# Shaping a nanobody against UPF0235 protein DAMO_2978

The target, UPF0235 protein DAMO_2978: MILVRQEGAAASFRVRLQPKASREAIDGEVDGVLRLRVNAPPVEGQANDACLRLLAKTLDLPISRLGIVAGQQARVKTIRVTDASADLLRTALNNLLEHPHD

The starting nanobody: EVQLVESGGGLVQPGRSLTLSCAASGFTVRHNNMGWYRQAPGKQRELVAAIIFGIPVYADSVKGRFTISRDNAKNSIYLQMNSLRPEDTALYYCAAIISSDGSEYWGQGTQVTVSS

Backbone model:
């Protein structure tokens, strides 16, 4: 199950990013951390931008509601979603993982 | 002002299909959490299906039979109900949770009756 924390009006969760992938995808979960693959090279700004764009598309959110609040230079990053219920976000992420080809 | 208007309910035989519609006004369905709930006589209201952060979720009792969908151009959500059973008989409500402030809105409901 993806770990999601409520932080005031925002919710946060962690991702592990695989850059230079042949296709962009949500690639499962390990120890509460969501795994992502992006096409972008492992140049920090490019991989971070690709990570946020993939998440915005996946969660059907404007990209402005997403940010990286920790791990900007690491493969494991903490993502904050502004104005989000952690309970609802956790439900959505875990349902996404139950149907990985959806 | 925010309004949710359900339609498409009716009386159908078991094993048949029915499509419910919910037209929204006063907000856009895009980027907002929306879903279908139902309440049978003498029972509590329960979630049937929802789109939460763009991801469909379903009650176990309807998985594989019901499909929720969204049409952003028509500002509507739908519930395709296949292989209907008598236990699906209920008043079906459209609901929205507005992403920016958490406000909840509900329609007045549309009746679905599955009977021989």
């Amino acid at each position: 199950m993806i770990l999601v924390r409520q932080e005031g009006a925002a919710a946060s969760f962690r991702v592990r990013l695989q850059p230079k992938a042949s296709r962009e995808a949500i690639d499962g979960e390990v120890d509460g951390v969501l795994r992502l693959r992006v096409n972008a090279p492992p140049v920090e700004g490019q991989a971070n931008d690709a990570c946020l764009r993939l998440l915005a598309k996946t969660l059907d959110l404007p990209i402005s509601r997403l940010g990286i609040v920790a791990g900007q230079q690491a493969r494991v990053k903490t993502i904050r979603v502004t104005d989000a219920s952690a309970d609802l976000l956790r439900t959505a992420l875990n349902n996404l993982l139950e149907h990985p080809h959806d | 002002e925010v309004q949710l208007v359900e339609s498409g309910g009716g009386l159908v035989q078991p094993g048949r299909s029915l499509t419910l519609s919910c037209a929204a006004s006063g907000f856009t369905v895009r980027h907002n959490n929306m879903g279908w709930y139902r309440q049978a006589p003498g029972k509590q209201r329960e979630l049937v299906a929802a789109i939460i952060f763009g991801i469909p979720v379903y009650a176990d009792s309807v998985k594989g039979r019901f499909t929720i969908s969204r049409d952003n151009a028509k500002n509507s959500i739908y519930l395709q109900m296949n292989s209907l059973r008598p236990e699906d008989t209920a008043l079906y409500y459209c609901a929205a949770i507005i992403s920016s402030d958490g406000s909840e809105y509900w329609g007045q409901g549309t009746q679905v009756t599955v009977s021989s």

The site combines helix and loop. Target Leu59, Leu61, Leu88, Leu89, Ala92 and Leu96 form a hydrophobic patch, and neighbouring loops carry Ala9 and the acidic Asp60 and Asp83.

At the start, the binder lays CDR2 residues Ile52, Phe53 and Ile55 across that patch, with its Val57 against target Asn95. Binder His31 hydrogen-bonds to the backbone of target Asp60, whose side chain forms a salt bridge with binder Arg70. Numbering is sequential along each chain, not by an antibody scheme.

Every structure and outcome here is computed, and none is measured in an assay. Each mutant is made from the best design so far and compared with it.

## CDR3 and the loop at target Asp83

Is the S99N mutant predicted to be the better binder?

Prediction: No, it is comparable. Binder Ser99 only grazes target Arg65 and Asp83, while Asn99 forms a backbone-to-backbone hydrogen bond with target Ser85. That bond brings no clear advantage, so we keep the starting design.

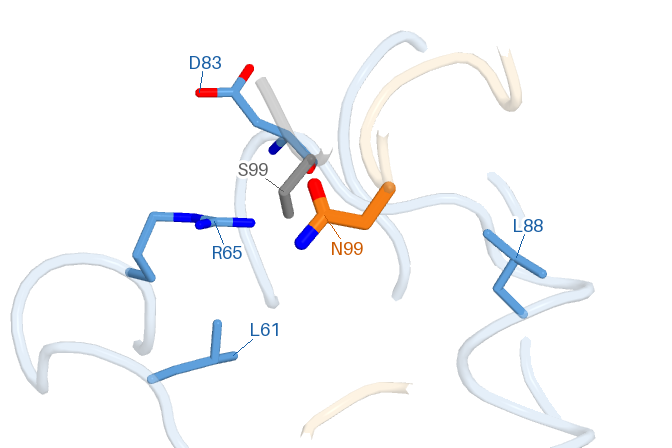
S99N near target Leu61, Arg65, Asp83 and Leu88, with the old binder laid onto the new pose, the old side chain gray, the new one orange and target residues blue. In every panel, a dashed line is a polar contact in that particular model; the text goes by what most predictions agree on, which may be fewer bonds.

Can you say whether, after S99N+D101G, the binder attaches better than before?

Prediction: Yes, it is expected to attach better, and both mutations are carried forward. The new residues hardly reach target Asp83, but binder Ser100 gains a backbone hydrogen bond to it, and binder His31 adds hydrogen bonds to target Asp60. Since S99N alone is neutral, D101G appears to matter, by itself or in partnership. Asp101 has no steady contact to lose, and removing it may ease repulsion from target Asp83.

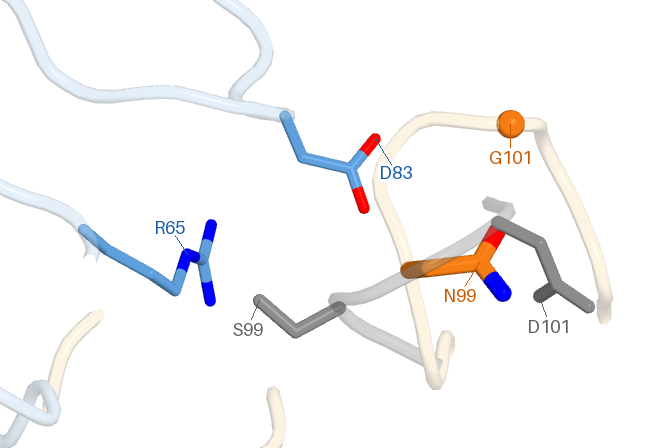
S99N+D101G beside target Arg65 and Asp83.

## CDR2, its neighbours and the hydrophobic patch

How does G54H+S100K affect the thermodynamic favourability of binding?

Prediction: Computed favourability drops sharply. Binder Gly54 merely brushes target Leu59 and Asp60. His54 hydrogen-bonds to that aspartate and binder Arg30 gains a salt bridge to it, but binder His31 loses bonds and packing there. Meanwhile, Lys100 keeps none of Ser100's hold on target Asp83 and Ala84. Either mutation could be responsible.

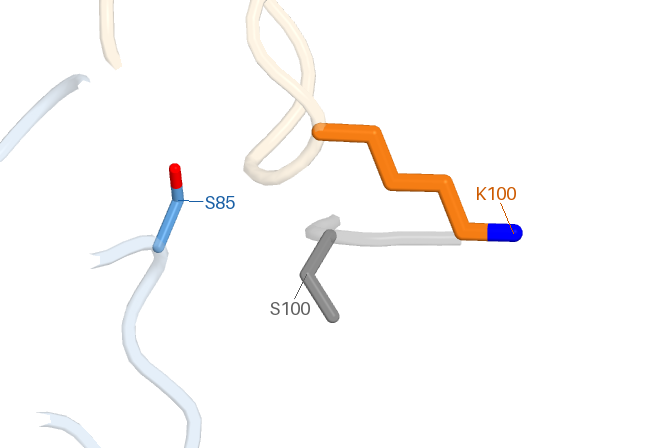
S100K near target Ser85, with the old binder laid onto the new pose.

Does P56A give a better predicted binder?

Prediction: No, the two are comparable. Proline and alanine alike only skim target Asn95, which suggests that the ring is dispensable. Binder Ser100 loses its packing on target Asp83 and Ala84 without evident cost.

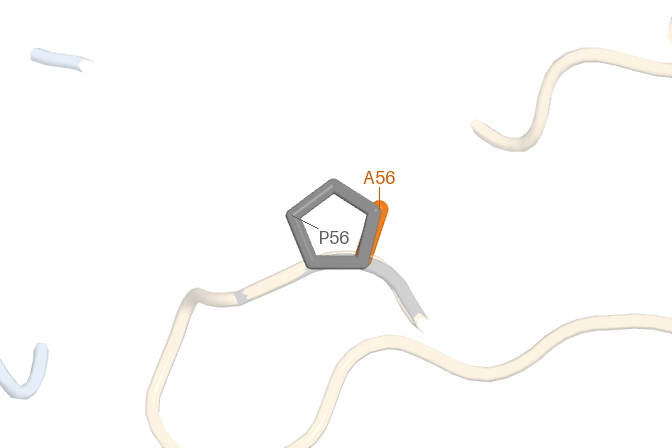
P56A, with no target residue close enough to draw.

Would you expect tighter attachment after V57F?

Prediction: No, modelled attachment is about as before. Binder Val57 rests against target Thr91 and Asn95, and phenylalanine also reaches Ala92. However, binder Ile52 loses target Ala92 and binder Phe53 loses target Ala84, so the larger ring may simply redistribute the packing.

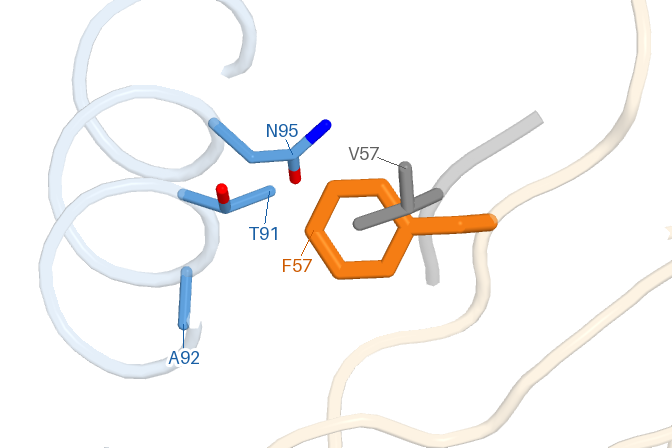
V57F with target Thr91, Ala92 and Asn95.

What does G54Y do to the favourability of binding?

Prediction: It falls steeply in the model. Binder Gly54 sits beside target Leu59 and Asp60, but the tyrosine mutant has no reliable pose from which to read contacts. Perhaps the ring lacks room, or the loop needs a backbone shape that tyrosine adopts poorly.

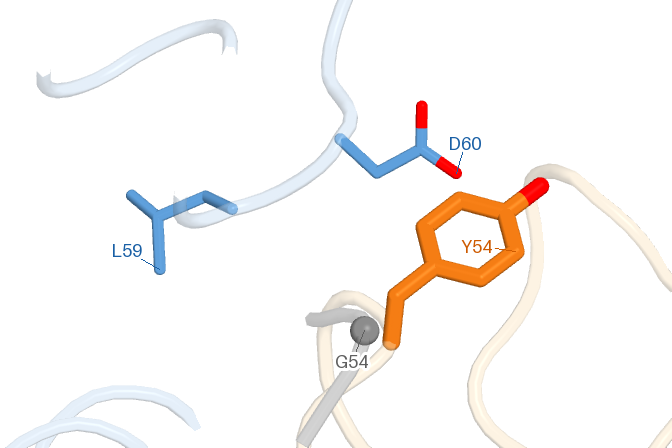
G54Y with target Leu59 and Asp60.

Is G54N+P56R predicted to beat the best design so far?

Prediction: No, it comes out level. Binder Asn54 hydrogen-bonds to the backbone of target Thr58 and leans on Leu59 and Asp60, while binder Arg56, like proline, hardly meets target Asn95. At target Asp60, binder Arg30 gains a salt bridge as binder His31 loses hydrogen bonds. Glycine is therefore replaceable in this pairing, plausibly because asparagine is compact and tolerates glycine-like backbone angles.

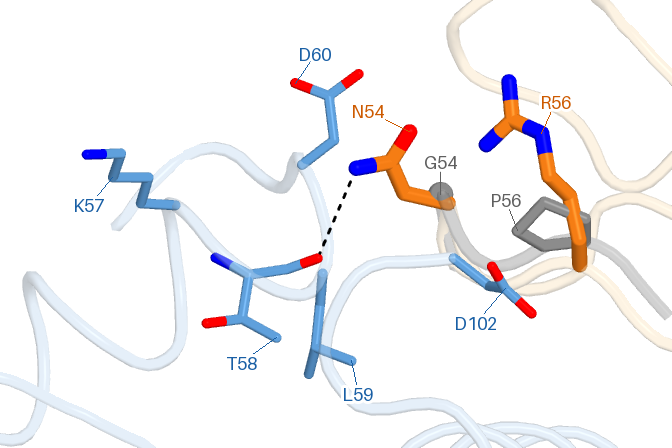
G54N+P56R with target Lys57, Thr58, Leu59, Asp60 and Asp102.

Does the binder hold on better after N33T+I52T?

Prediction: No, it is expected to attach less well. Binder position 33 stays at the fringe of target Leu88 with either residue. Binder Ile52 covers target Leu88 and Ala92, whereas the smaller, polar threonine keeps only Ala92, and binder His31 also loses contacts with target Asp60. Reduced hydrophobic cover is a reasonable explanation, though neither mutation is tested alone.

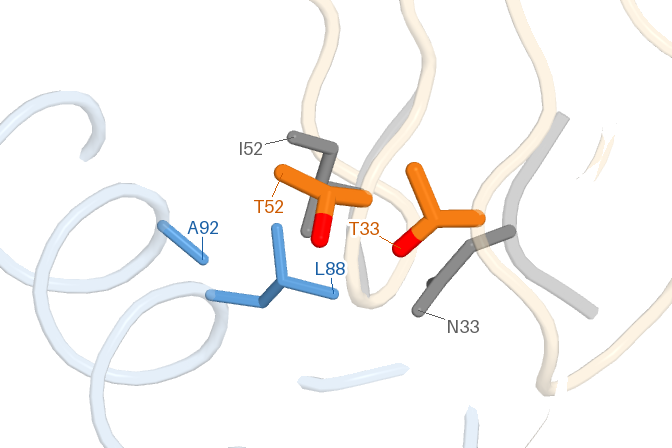
N33T+I52T with target Leu88 and Ala92.

Which way does F53T move the favourability of binding?

Prediction: It goes far down in the model. Binder Phe53 nestles among target Leu59, Leu61, Ala84, Leu88, Leu89 and Ala92. With threonine, the binder cannot be placed with confidence. A short polar side chain probably leaves too much of this greasy surface unfilled.

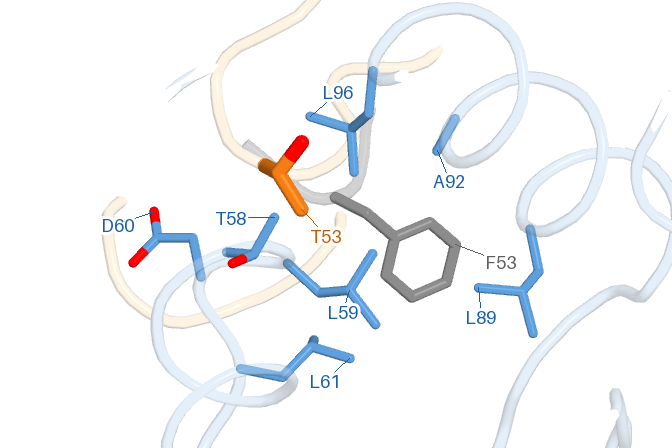
F53T with target Thr58, Leu59, Asp60, Leu61, Leu89, Ala92 and Leu96.

Is F53Y+G101Y the stronger predicted binder?

Prediction: No, it is comparable. Binder Tyr53 preserves most of phenylalanine's packing and adds a hydrogen bond to the backbone of target Ser85. Binder Tyr101 finds no lasting partner, and hydrogen bonds are lost from binder Ser100 to target Asp83 and from binder His31 to target Asp60. Either aromatic ring seems to suit position 53, although gains and losses could be cancelling.

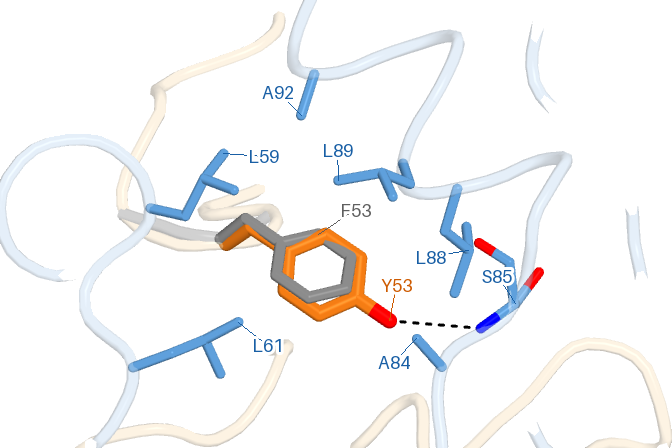
F53Y with target Leu59, Leu61, Ala84, Ser85, Leu88, Leu89 and Ala92.

Can you tell whether F53I+I55Y improves attachment?

Prediction: No, modelled attachment is far poorer. Binder Phe53 fills the leucine-rich patch and binder Ile55 lies against target Ala92, Asn95 and Leu96, but the mutant yields no trustworthy arrangement. Losing the aromatic ring at 53 would fit what we see with threonine, though added bulk at 55 may contribute.

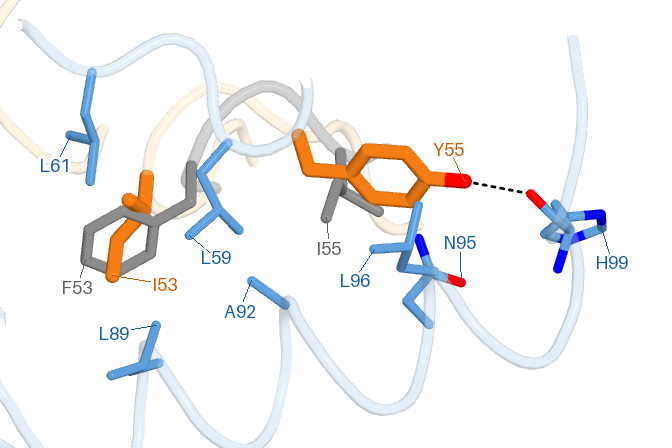
F53I+I55Y with target Leu59, Leu61, Leu89, Ala92, Asn95, Leu96 and His99.

How does the favourability of binding respond to G54K?

Prediction: Computed favourability falls a long way. A lysine near target Asp60 could in principle form a salt bridge, yet the binder's placement becomes uncertain. Histidine, tyrosine and lysine at binder position 54 all appear in much poorer mutants, suggesting that fit matters more here than complementary charge.

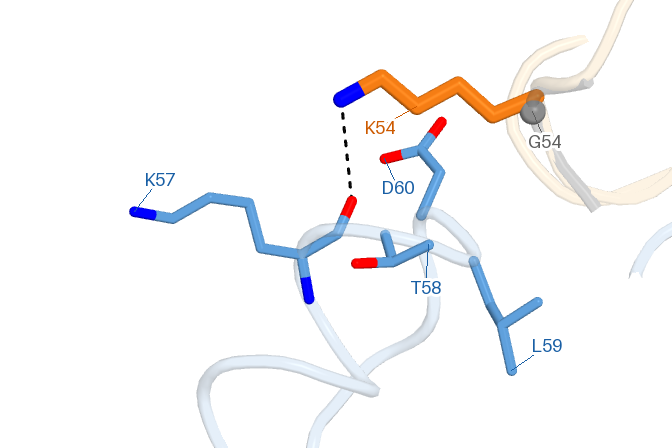
G54K with target Lys57, Thr58, Leu59 and Asp60.

Is P56T predicted to bind better?

Prediction: No, it is about the same. Threonine gives up proline's faint contact with target Asn95. Binder Ile97 and Ser100 gain packing on target Leu88 and Ala9 respectively, while binder His31 loses some contacts. Position 56 again looks tolerant, and S99N+D101G remains the best design so far.

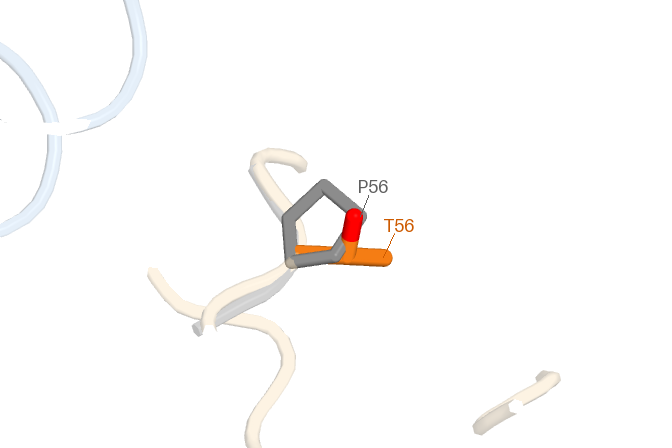
P56T, with no target residue near enough to show.

## CDR3 and the edges of the site

After I98R, does the binder attach better than before?

Prediction: Yes, it is expected to attach better, and we carry Arg98 forward. Binder Ile98 has no stable contact, and arginine only brushes target Leu88. Next door, binder Asn99 gains packing and a hydrogen bond with target Asp83, plus a backbone bond with Ser85. Binder Ser100 gives up hydrogen bonds to that aspartate, and binder Val57 leaves target Thr91. The benefit may be indirect, through a resettling of CDR3.

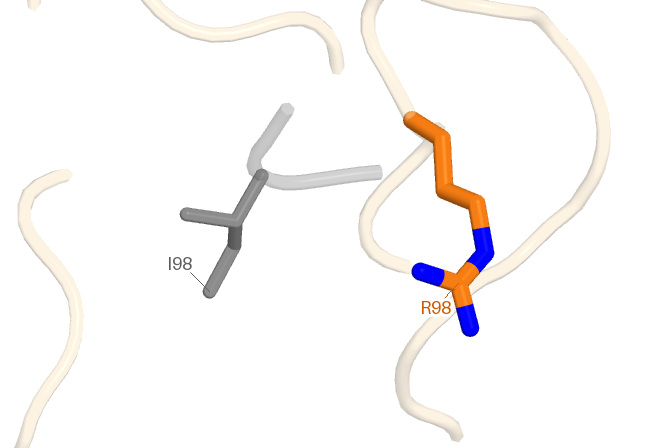
I98R, with the old binder laid onto the new pose and no target residue close enough to draw.

What happens to the favourability of binding with R30L+V57E?

Prediction: It declines greatly in the model. Neither residue at binder position 30 steadily engages the target. Binder Val57 lies against target Asn95, whereas Glu57, in a different pose, pairs with target Arg80 and approaches the like-charged target Glu7. The added charge may disfavour the original arrangement, but we cannot separate the mutations.

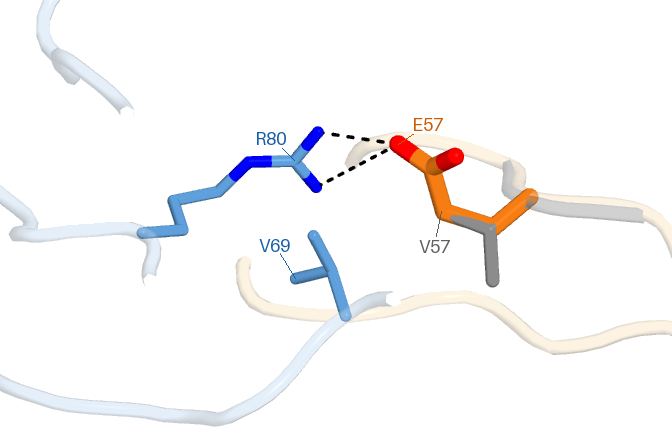
V57E with target Val69 and Arg80, the old binder laid onto the new pose.

Is G101I predicted to be the better binder?

Prediction: Yes, it is better, and Ile101 is carried forward. Binder Gly101 scarcely meets target Ser85 and Leu88. Isoleucine packs against target Ala9 and hydrogen-bonds through its backbone to target Asp83. Binder Ser100 gains hydrogen bonds to both, although binder Asn99 loses its bond with target Ser85. The branched nonpolar side chain plausibly helps seat CDR3 against these loops.

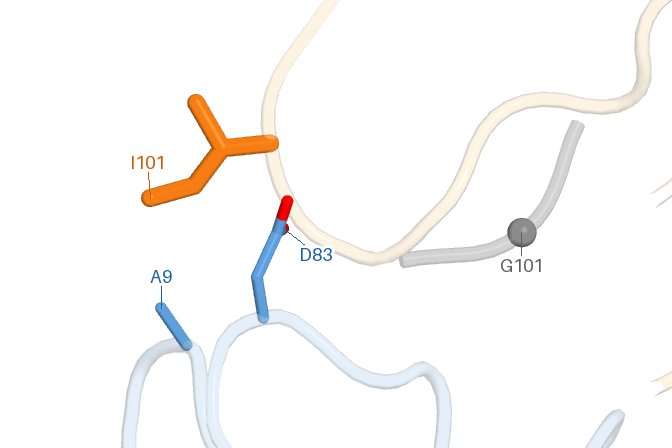
G101I with target Ala9 and Asp83, the old binder laid onto the new pose.

Would you say attachment improves after S100R+I101A?

Prediction: No, modelled attachment weakens. Binder Ser100 and Ile101 both engage target Ala9 and Asp83, while neither replacement keeps a steady contact, and binder Asn99 loses its packing on that aspartate. Arginine may be too long and alanine too short, but their separate costs are unknown.

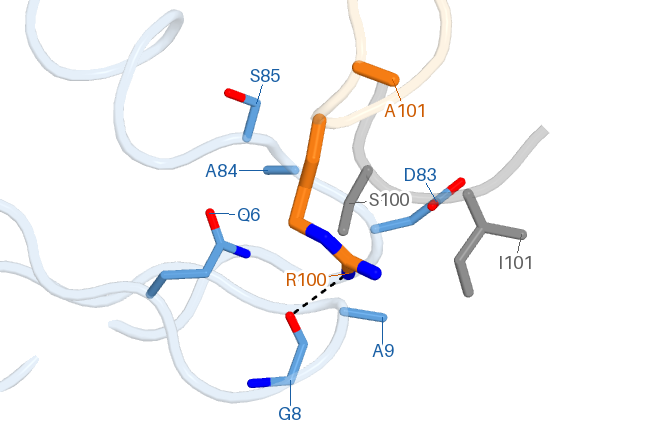
S100R+I101A with target Gln6, Gly8, Ala9, Asp83, Ala84 and Ser85.

## The whole interface

The best design overall is I98R+S99N+D101I, with position 101 reached by way of glycine. It is predicted to bind far better than the start, and its modelled interface is confident.

Its sequence: EVQLVESGGGLVQPGRSLTLSCAASGFTVRHNNMGWYRQAPGKQRELVAAIIFGIPVYADSVKGRFTISRDNAKNSIYLQMNSLRPEDTALYYCAAIRNSIGSEYWGQGTQVTVSS

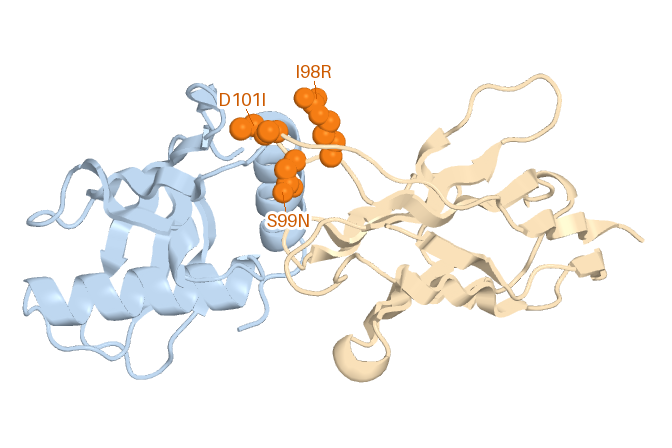
The final complex, with the target pale blue, the binder pale orange and side chains that differ from the start as orange spheres.

So what does this target want? The predictions favour an aromatic ring at binder position 53, flanked by hydrophobic Ile52 and Ile55, over the target's leucine patch. They favour glycine at binder position 54, with asparagine apparently tolerated, and they retain binder His31 and Arg70 as polar partners for target Asp60. Binder position 56 is permissive, and 57 accepts valine or phenylalanine.

The predicted gains come from CDR3, where Arg98 accompanies Asn99, a small polar Ser100 and a nonpolar Ile101 set against the target's Ala9 and Asp83 loops.

In the binder, the predictions argue against bulk at 54, losing the ring at 53 and keeping aspartate at 101. Less certainly, because the evidence comes from paired mutations, they disfavour threonine at 52, glutamate at 57 and long cationic side chains at 100, even with a target aspartate nearby.